Mutations in an antibody Fv designed against a Parabacteroides RelE/StbE family toxin

The target is an addiction module toxin of the RelE/StbE family from Parabacteroides, and the sequence used may represent one domain of it.

Target sequence: MEIIWTDFAKESVLNLLLFIRKCWGDTIAATAWGNIQKDIALLESFPEIGQVYLANKPLDIVIRELVVNKKNKIYYYIRNDKVYIVMAWDTRTNPKTLKRLLLHFFQINNY

The site is mostly helical, running from D7 to E44 and including K10, L14, R21, D26, A30, W33, Q37 and K38. Beside it lie the strand I3–W5 and the loop residue E2.

Starting Fv: VH: EVQLVESGGGLVQPGGSLRLSCAASGFTISDYSMHWVRQAPGKGLEWVASINFQLGFTSYADSVKGRFTISADTSKNTAYLQMNSLRAEDTAVYYCARAPGPFDKKSGKMLPAYFDYWGQGTLVTVSS VL: DIQMTQSPSSLSASVGDRVTITCRASQSISSYLAWYQQKPGKAPKLLIYSASTLQSGVPSRFSGSRSGTDFTLTISSLQPEDFATYYCQQSIQFPWTFGQGTKVEIK

Folding the sequences together gives this model.
């Protein structure tokens, strides 16, 4: 199954890696990036491996989460036999902000 | 007409220092990642260091970590490798290479890093 | 670190032969594998990226395939200019690593 990176996902991964680099240096940021790539690659063969985070039946949305780097999560959905990466997230940040950003993404992209 | 031209190689004694340059033309280095790969005489290829402008970090092989520093001057479209505390095992031809950024502008797909263009190489010999 | 093991380390073949070179990764690398050709005294040249995608300007006799962690470079009909050393390289995780190389010699 094809993996599609949304613009929001690209920006959020870059912001996450910048945060990791500032806190723990380049080596840890480079390792985190490698782990993100490895774990997202699993979605090619196992697109439903992430647990359901949020389902919205009226909008036909099922958002799944994949744990990476122990403290990070990748949020994605499956549509038309493709996996769409929506956002990378650090679990130590505000969960109300997470839900708001995810719902905003789907409103903008006419989901 | 993408070109990468290395310079700065030569003979240096153990413990010495040397700075390699990689002048790029035909593309803007900040749109890519830049890398150093070396090859000891009669041996295979060894990745040495990378600088990724999109991801914002550098990375090094364990064999050079703490001794070598990759950097760039984007106004000169040039990447550098500062090599300090040189050892005999650092003797090699040093190639600079570019790789695409991780995200394809058109399709939105993530691209694996691969070295699509290489320079001619510059020889570094570390000998007493 | 991810080790890349090439096989064979060298081979002799005749012009027109089908040549197969394999590369095994010590762990999953998805399709983050490239193949390079290097002639004596020259820089490496990219042949194949993403395991199976032919680089622009590379002859169609070159092809790549993946089966799990096993990767294959195939030259369907060896030509005199294909006499070189071939390297695989993974790019999923630092340190990026190359196979030890496969030297292709004319019989």
């Amino acid at each position: 199954m094809e993996i599609i990176w949304t613009d929001f996902a690209k920006e959020s991964v870059l912001n996450l890696l910048l945060f990791i680099r500032k806190c723990w240096g380049d080596t840890i940021a480079a390792t985190a990036w490698g782990n993100i790539q490895k774990d997202i690659a699993l979605l090619e063969s196992f697109p439903e491996i992430g647990q359901v985070y949020l389902a919205n039946k009226p909008l036909d949305i099922v958002i799944r989460e994949l744990v990476v780097n122990k403290k990070n999560k990748i949020y994605y959905y499956i549509r038309n036999d493709k996996v769409y990466i929506v956002m990378a997230w650090d679990t130590r940040t505000n969960p109300k902000t997470l839900k708001r950003l995810l719902l905003h993404f789907f409103q903008i992209n006419n989901y | 007409e993408v070109q990468l031209v290395e310079s700065g190689g030569g003979l240096v004694q153990p413990g010495g220092s040397l700075r390699l340059s990689c002048a790029a033309s035909g593309f803007t280095i900040s749109d890519y990642s830049m890398h150093w790969v070396r090859q000891a005489p009669g041996k295979g290829l060894e990745w040495v260091a990378s600088i990724n402008f999109q991801l914002g970090f550098t990375s090094y092989a364990d064999s050079v970590k703490g001794r070598f520093t990759i950097s760039a001057d984007t106004s000169k479209n040039t990447a550098y490798l500062q090599m300090n505390s040189l050892r005999a095992e650092d003797t090699a031809v040093y190639y600079c290479a570019r790789a695409p950024g991780p995200f394809d502008k058109k399709s939105g797909k993530m691209l694996p890093a691969y070295f699509d263009y290489w320079g001619q190489g510059t020889l570094v010999t570390v000998s007493s | 670190d991810i080790q890349m093991t090439q096989s064979p380390s060298s081979l002799s073949a005749s012009v027109g032969d089908r040549v197969t070179i394999t590369c095994r990764a010590s762990q999953s690398i998805s399709s983050y594998l490239a193949w390079y050709q290097q002639k004596p005294g020259k820089a490496p040249k990219l042949l194949i990226y993403s395991a199976s995608t032919l680089q622009s300007g590379v002859p169609s006799r070159f092809s790549g395939s993946r089966s799990g962690t096993d990767f294959t470079l195939t030259i369907s009909s060896l030509q005199p200019e294909d006499f070189a050393t071939y390297y695989c390289q993974q790019s999923i995780q630092f340190p990026w690593t190359f196979g030890q190389g496969t030297k292709v010699e004319i019989k």

Heavy- and light-chain residues carry the prefixes H: and L:, target residues have no prefix, and numbering is sequential along each chain. All structures are computer predictions, and every outcome is a calculated assessment of the interface, not a measurement.

In the starting design, H:L55 and H:F57 of CDR-H2 meet W33, while H:G56 and H:T58 hydrogen-bond to R21 and D26, respectively. CDR-H3 also contacts W33 and reaches the strand at W5. The light chain covers A30, Q37 and K38.

1. L:S30L scores far below the starting design. The original CDR-L1 serine only grazes A41 and E44, and with leucine the complex cannot be placed reliably. A larger, nonpolar side chain may be a poor fit beside the charged E44, but so slight an original contact does not explain a loss of this size.

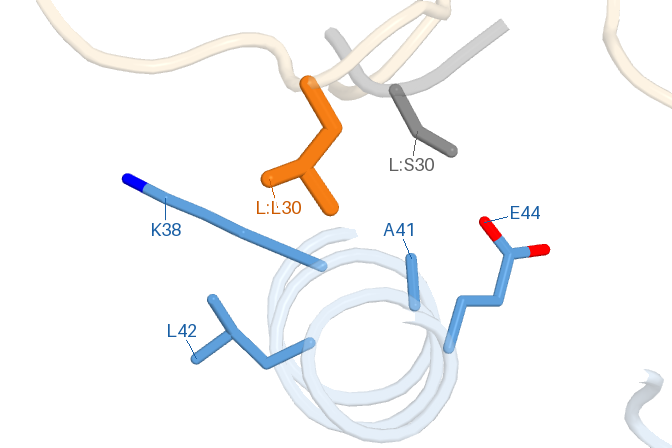
L:S30L near target K38, A41, L42 and E44, with the old side chain in gray, the new one in orange and target residues in blue. Throughout, dashed lines are the polar contacts of just the one model drawn; the description keeps to bonds found in a majority of the models.

2. H:L55T with L:F94Y gives a large predicted loss. H:L55 originally rests against W33, and L:F94 of CDR-L3 against A30, but the mutant has no dependable binding geometry. Both mutations put a hydroxyl into a nonpolar contact, and threonine also has less reach. Either or both could be responsible.

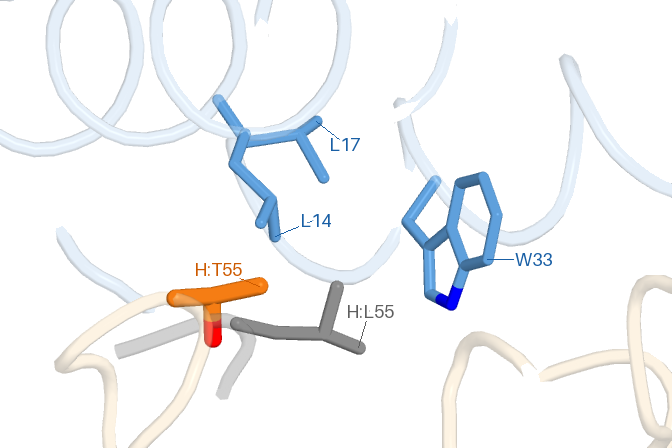
H:L55T with target L14, L17 and W33.

3. H:F103W with L:Q27Y is inferior by the score. In CDR-H3, tryptophan keeps the phenylalanine's contacts with W5, K10 and W33 and extends to V13 and L14. In CDR-L1, tyrosine lies against K38 without the hydrogen bond that glutamine makes, and the bond from L:Q93 to K38 also disappears. Losing these polar partners may outweigh the added packing, although neither mutation is tested alone.

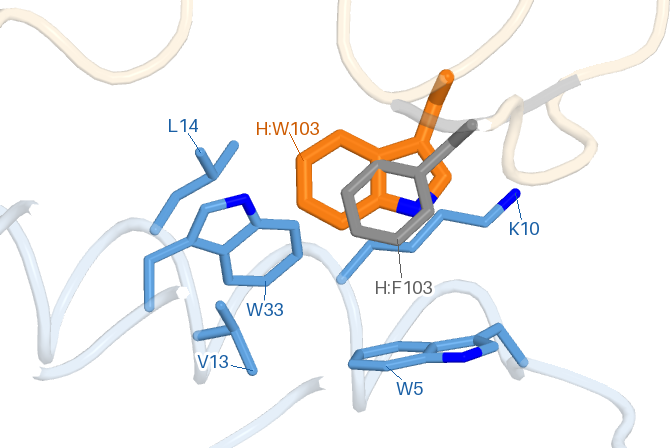
H:F103W with target W5, K10, V13, L14 and W33.

4. H:F103Y with L:Y32L falls far below the starting design. H:F103 normally sits among W5, K10 and W33, and L:Y32 of CDR-L1 lies against Q37. The mutant yields no trustworthy arrangement of the complex. Burying a hydroxyl near the tryptophans could be costly, as could removing the flat ring from Q37, and the two effects cannot be separated.

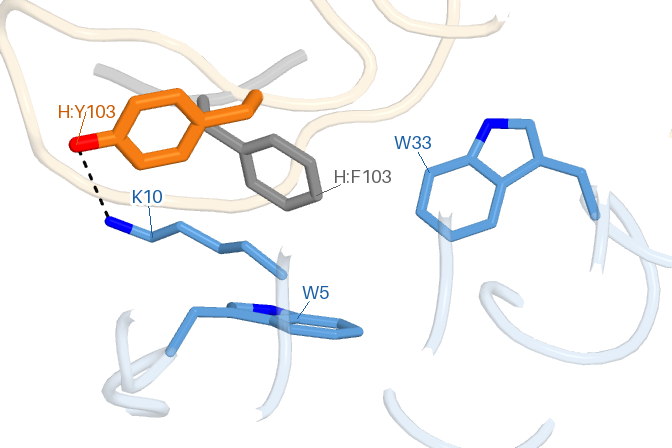
H:F103Y with target W5, K10 and W33.

5. H:T58S scores about level with the starting design. Serine keeps the backbone hydrogen bond to D26 but not the side-chain bond, which therefore appears dispensable. CDR-H3 also shifts: the H:G108 backbone bonds to K10 instead of W5, H:F103 leaves W33, and H:K109 no longer packs against E2. Threonine is retained.

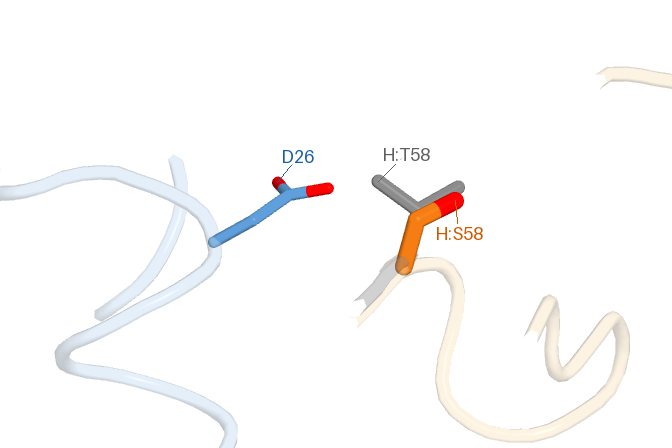
H:T58S with target D26.

6. H:F57K with H:T58K is far inferior by the score. H:F57 originally spreads across D26, A29, A30 and W33, next to the bonds from H:T58 to D26. Lysines might be expected to pair with that aspartate, yet no reliable complex emerges. Loss of the nonpolar cover and added positive charge near R21 are both plausible causes.

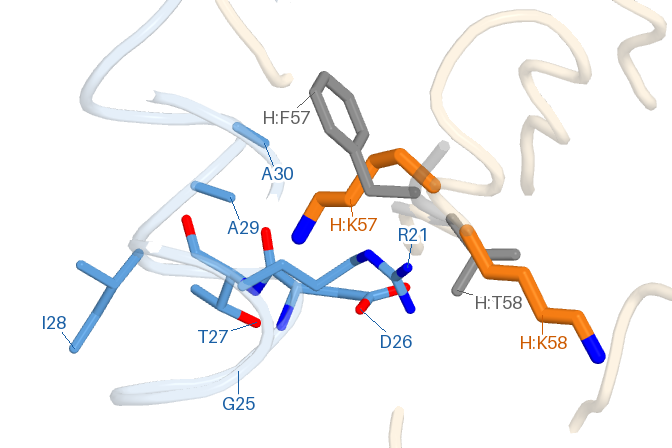
H:F57K and H:T58K laid onto the earlier design's pose, with target R21 and G25–A30.

7. L:F94L produces a large predicted loss. The phenylalanine contacts A30, and with leucine the position of the Fv on the target becomes uncertain. Leucine is also nonpolar, so hydrophobicity alone seems insufficient. The ring's shape may matter, either against the target or in supporting the neighboring antibody loops.

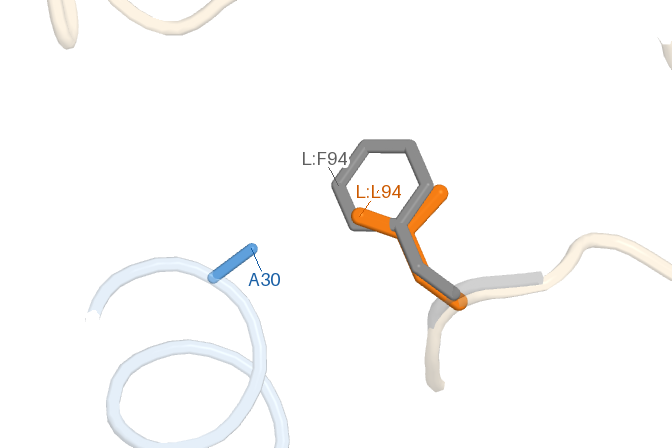
L:F94L with target A30.

8. H:G108D scores above the starting design and becomes the best design so far. Aspartate preserves the glycine's backbone-to-backbone hydrogen bond with W5 and adds packing against I4. Elsewhere, H:F103 now reaches V13 and L14, and H:Q54 meets L14. No salt bridge appears, so the benefit may come from having a side chain that touches the strand and restrains CDR-H3.

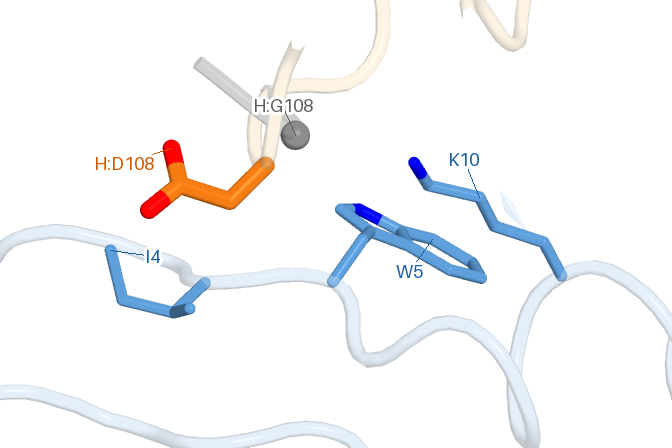
H:G108D with target I4, W5 and K10.

9. H:L111Q is superior by the score and is carried forward with H:G108D. Neither leucine nor glutamine makes a persistent target contact at this CDR-H3 position, so the contacts do not explain the gain. A polar side chain may suit the loop's conformation or its exposure to solvent.

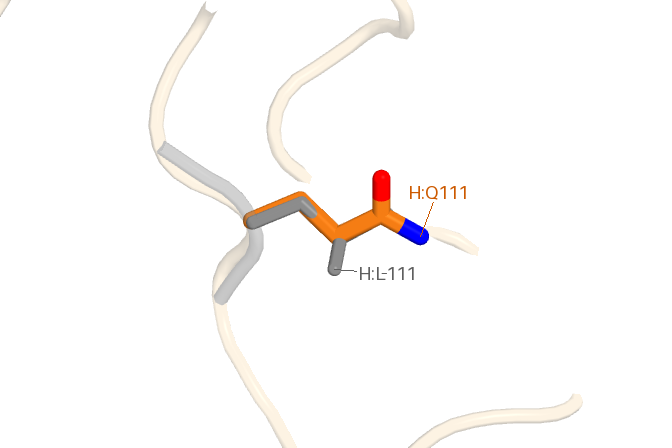
H:L111Q, with no target residue near enough to be drawn.

10. H:K106S leaves the score essentially unchanged from the best design so far. Neither side chain engages the target consistently, which suggests that length and positive charge matter little at this point in CDR-H3. Lysine stays.

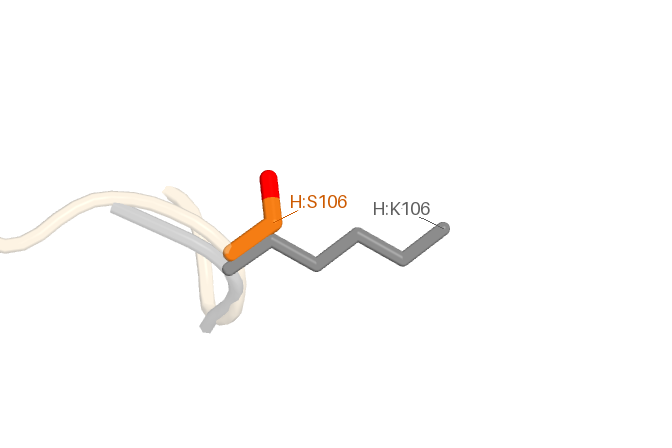
H:K106S, with no target residue near enough to be drawn.

11. H:N52S with H:G101E brings a predicted gain, and both mutations join the best design so far. These positions, in CDR-H2 and CDR-H3 respectively, have no lasting target contact before or after, and the contact between L:F94 and A30 is lost. An indirect effect on loop shape is possible, but the contacts offer no explanation and neither mutation can be credited individually.

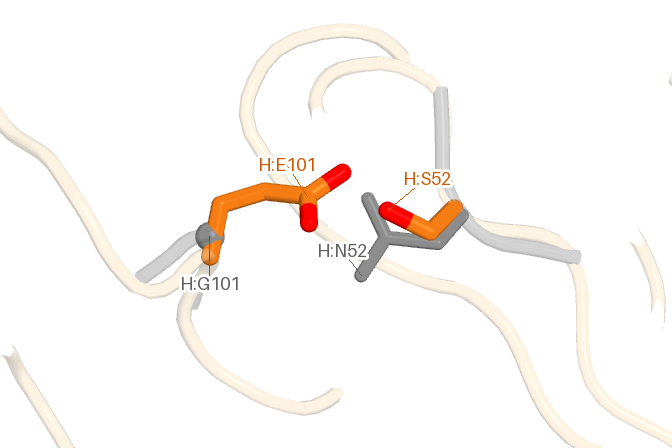
H:N52S and H:G101E, with no target residue near enough to be drawn.

12. H:S107G is on a par with the best design so far. This CDR-H3 residue hydrogen-bonds to K10 through its backbone, which glycine can also do. H:M110 picks up a contact with Q37, while H:F103 gives up V13. The serine side chain appears unnecessary, but the mutation is not adopted.

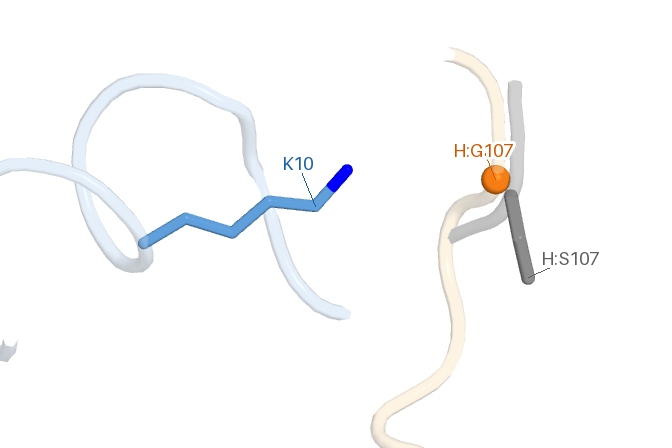
H:S107G with target K10.

13. H:F57L makes no appreciable difference to the score. Leucine still covers D26, A29 and A30, and it touches R21 in place of W33. A sizeable nonpolar side chain thus seems adequate here, in keeping with the possibility that charge contributes to the loss in mutant 6. Phenylalanine is kept.

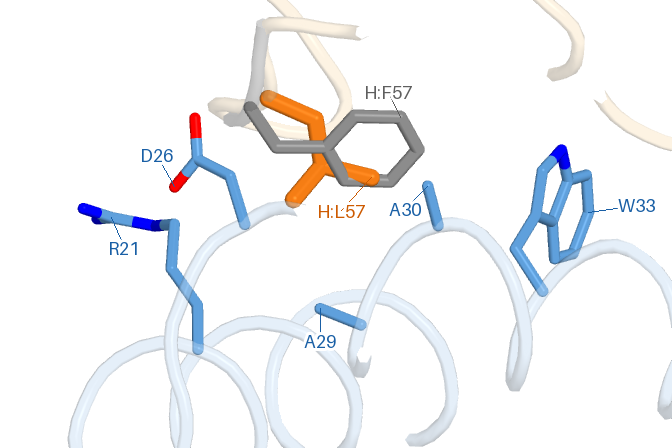
H:F57L with target R21, D26, A29, A30 and W33.

14. H:L55A with H:D108G scores far below the best design so far. Alanine loses the leucine's contact with W33 and only brushes L14, L18 and R21, while the restored glycine gives up both I4 and the backbone bond to W5. Contacts from H:Q54 to L14, H:F57 to A29 and H:F103 to W5 also vanish. A new salt bridge between L:R66 and E44 and the return of L:F94 to A30 do not compensate. Mutant 8 suggests that the reversion accounts for some of the loss, but the share due to H:L55A is unknown.

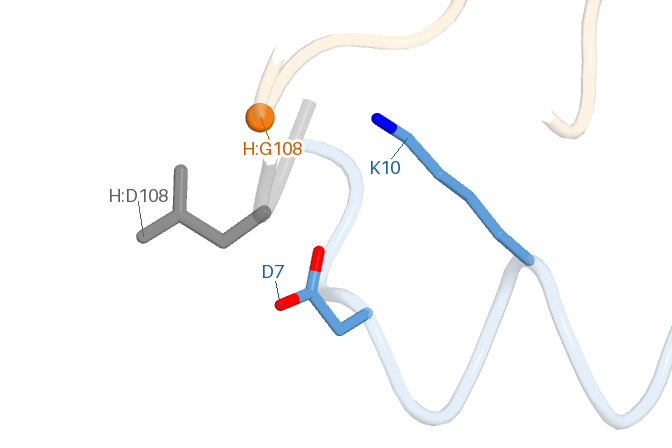
H:D108G with target D7 and K10, the old binder laid onto the new pose.

15. L:S28E scores about the same as the best design so far and is not kept. Like serine, glutamate in this CDR-L1 position only skims K38, and no salt bridge forms. L:F94 regains its contact with A30 without evident benefit. Placing an opposite charge nearby is apparently not enough.

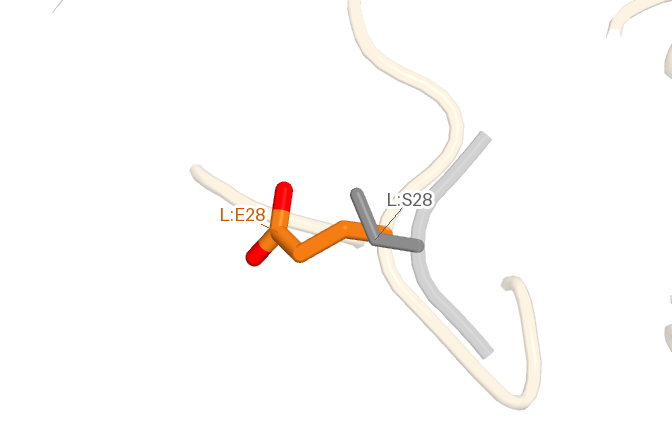
L:S28E, with no target residue near enough to be drawn.

The best design overall is mutant 11, which carries H:N52S, H:G101E, H:G108D and H:L111Q. It scores far above the starting design, and its interface is predicted with confidence.

Final Fv: VH: EVQLVESGGGLVQPGGSLRLSCAASGFTISDYSMHWVRQAPGKGLEWVASISFQLGFTSYADSVKGRFTISADTSKNTAYLQMNSLRAEDTAVYYCARAPEPFDKKSDKMQPAYFDYWGQGTLVTVSS VL: DIQMTQSPSSLSASVGDRVTITCRASQSISSYLAWYQQKPGKAPKLLIYSASTLQSGVPSRFSGSRSGTDFTLTISSLQPEDFATYYCQQSIQFPWTFGQGTKVEIK

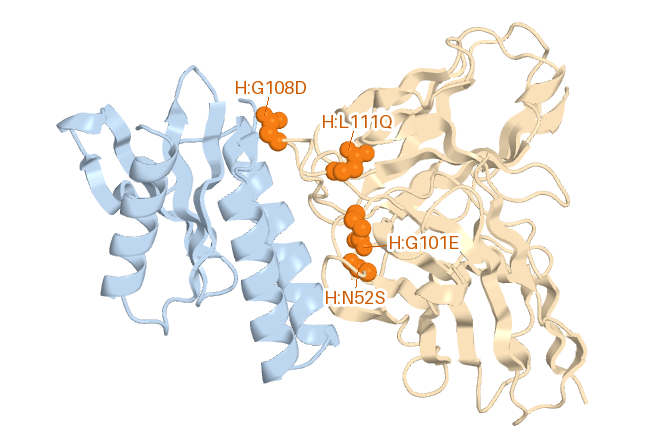
The final complex, with the target in pale blue, the binder in pale orange and the side chains that differ from the start as orange spheres.

Against this target, the predictions favor nonpolar cover around W33 from H:L55, H:F57, H:P102, H:F103 and H:M110, with H:F103 also reaching W5, V13 and L14. Leucine serves about as well as phenylalanine at H:57. Along the strand, aspartate is preferred to glycine at H:108, where it touches I4 and bonds to the W5 backbone, while H:K109 pairs with E2. Backbone hydrogen bonds hold K10, R21 and D26, leaving some freedom of side chain at H:107 and H:58. On the light chain, the favored design keeps L:Y32 and L:I92 against Q37 and the glutamines L:Q27 and L:Q93 bonded to K38. Away from direct contact, it benefits from glutamine at H:111 and from the H:S52 and H:E101 pair.

The predictions argue against leucine at L:30 or L:94, even though L:F94 does not always touch the target. They also disfavor paired lysines at H:57 and H:58. Shrinking H:L55, or replacing H:F103, L:Q27 or L:Y32, calls for caution, although the evidence for these comes only from double mutants.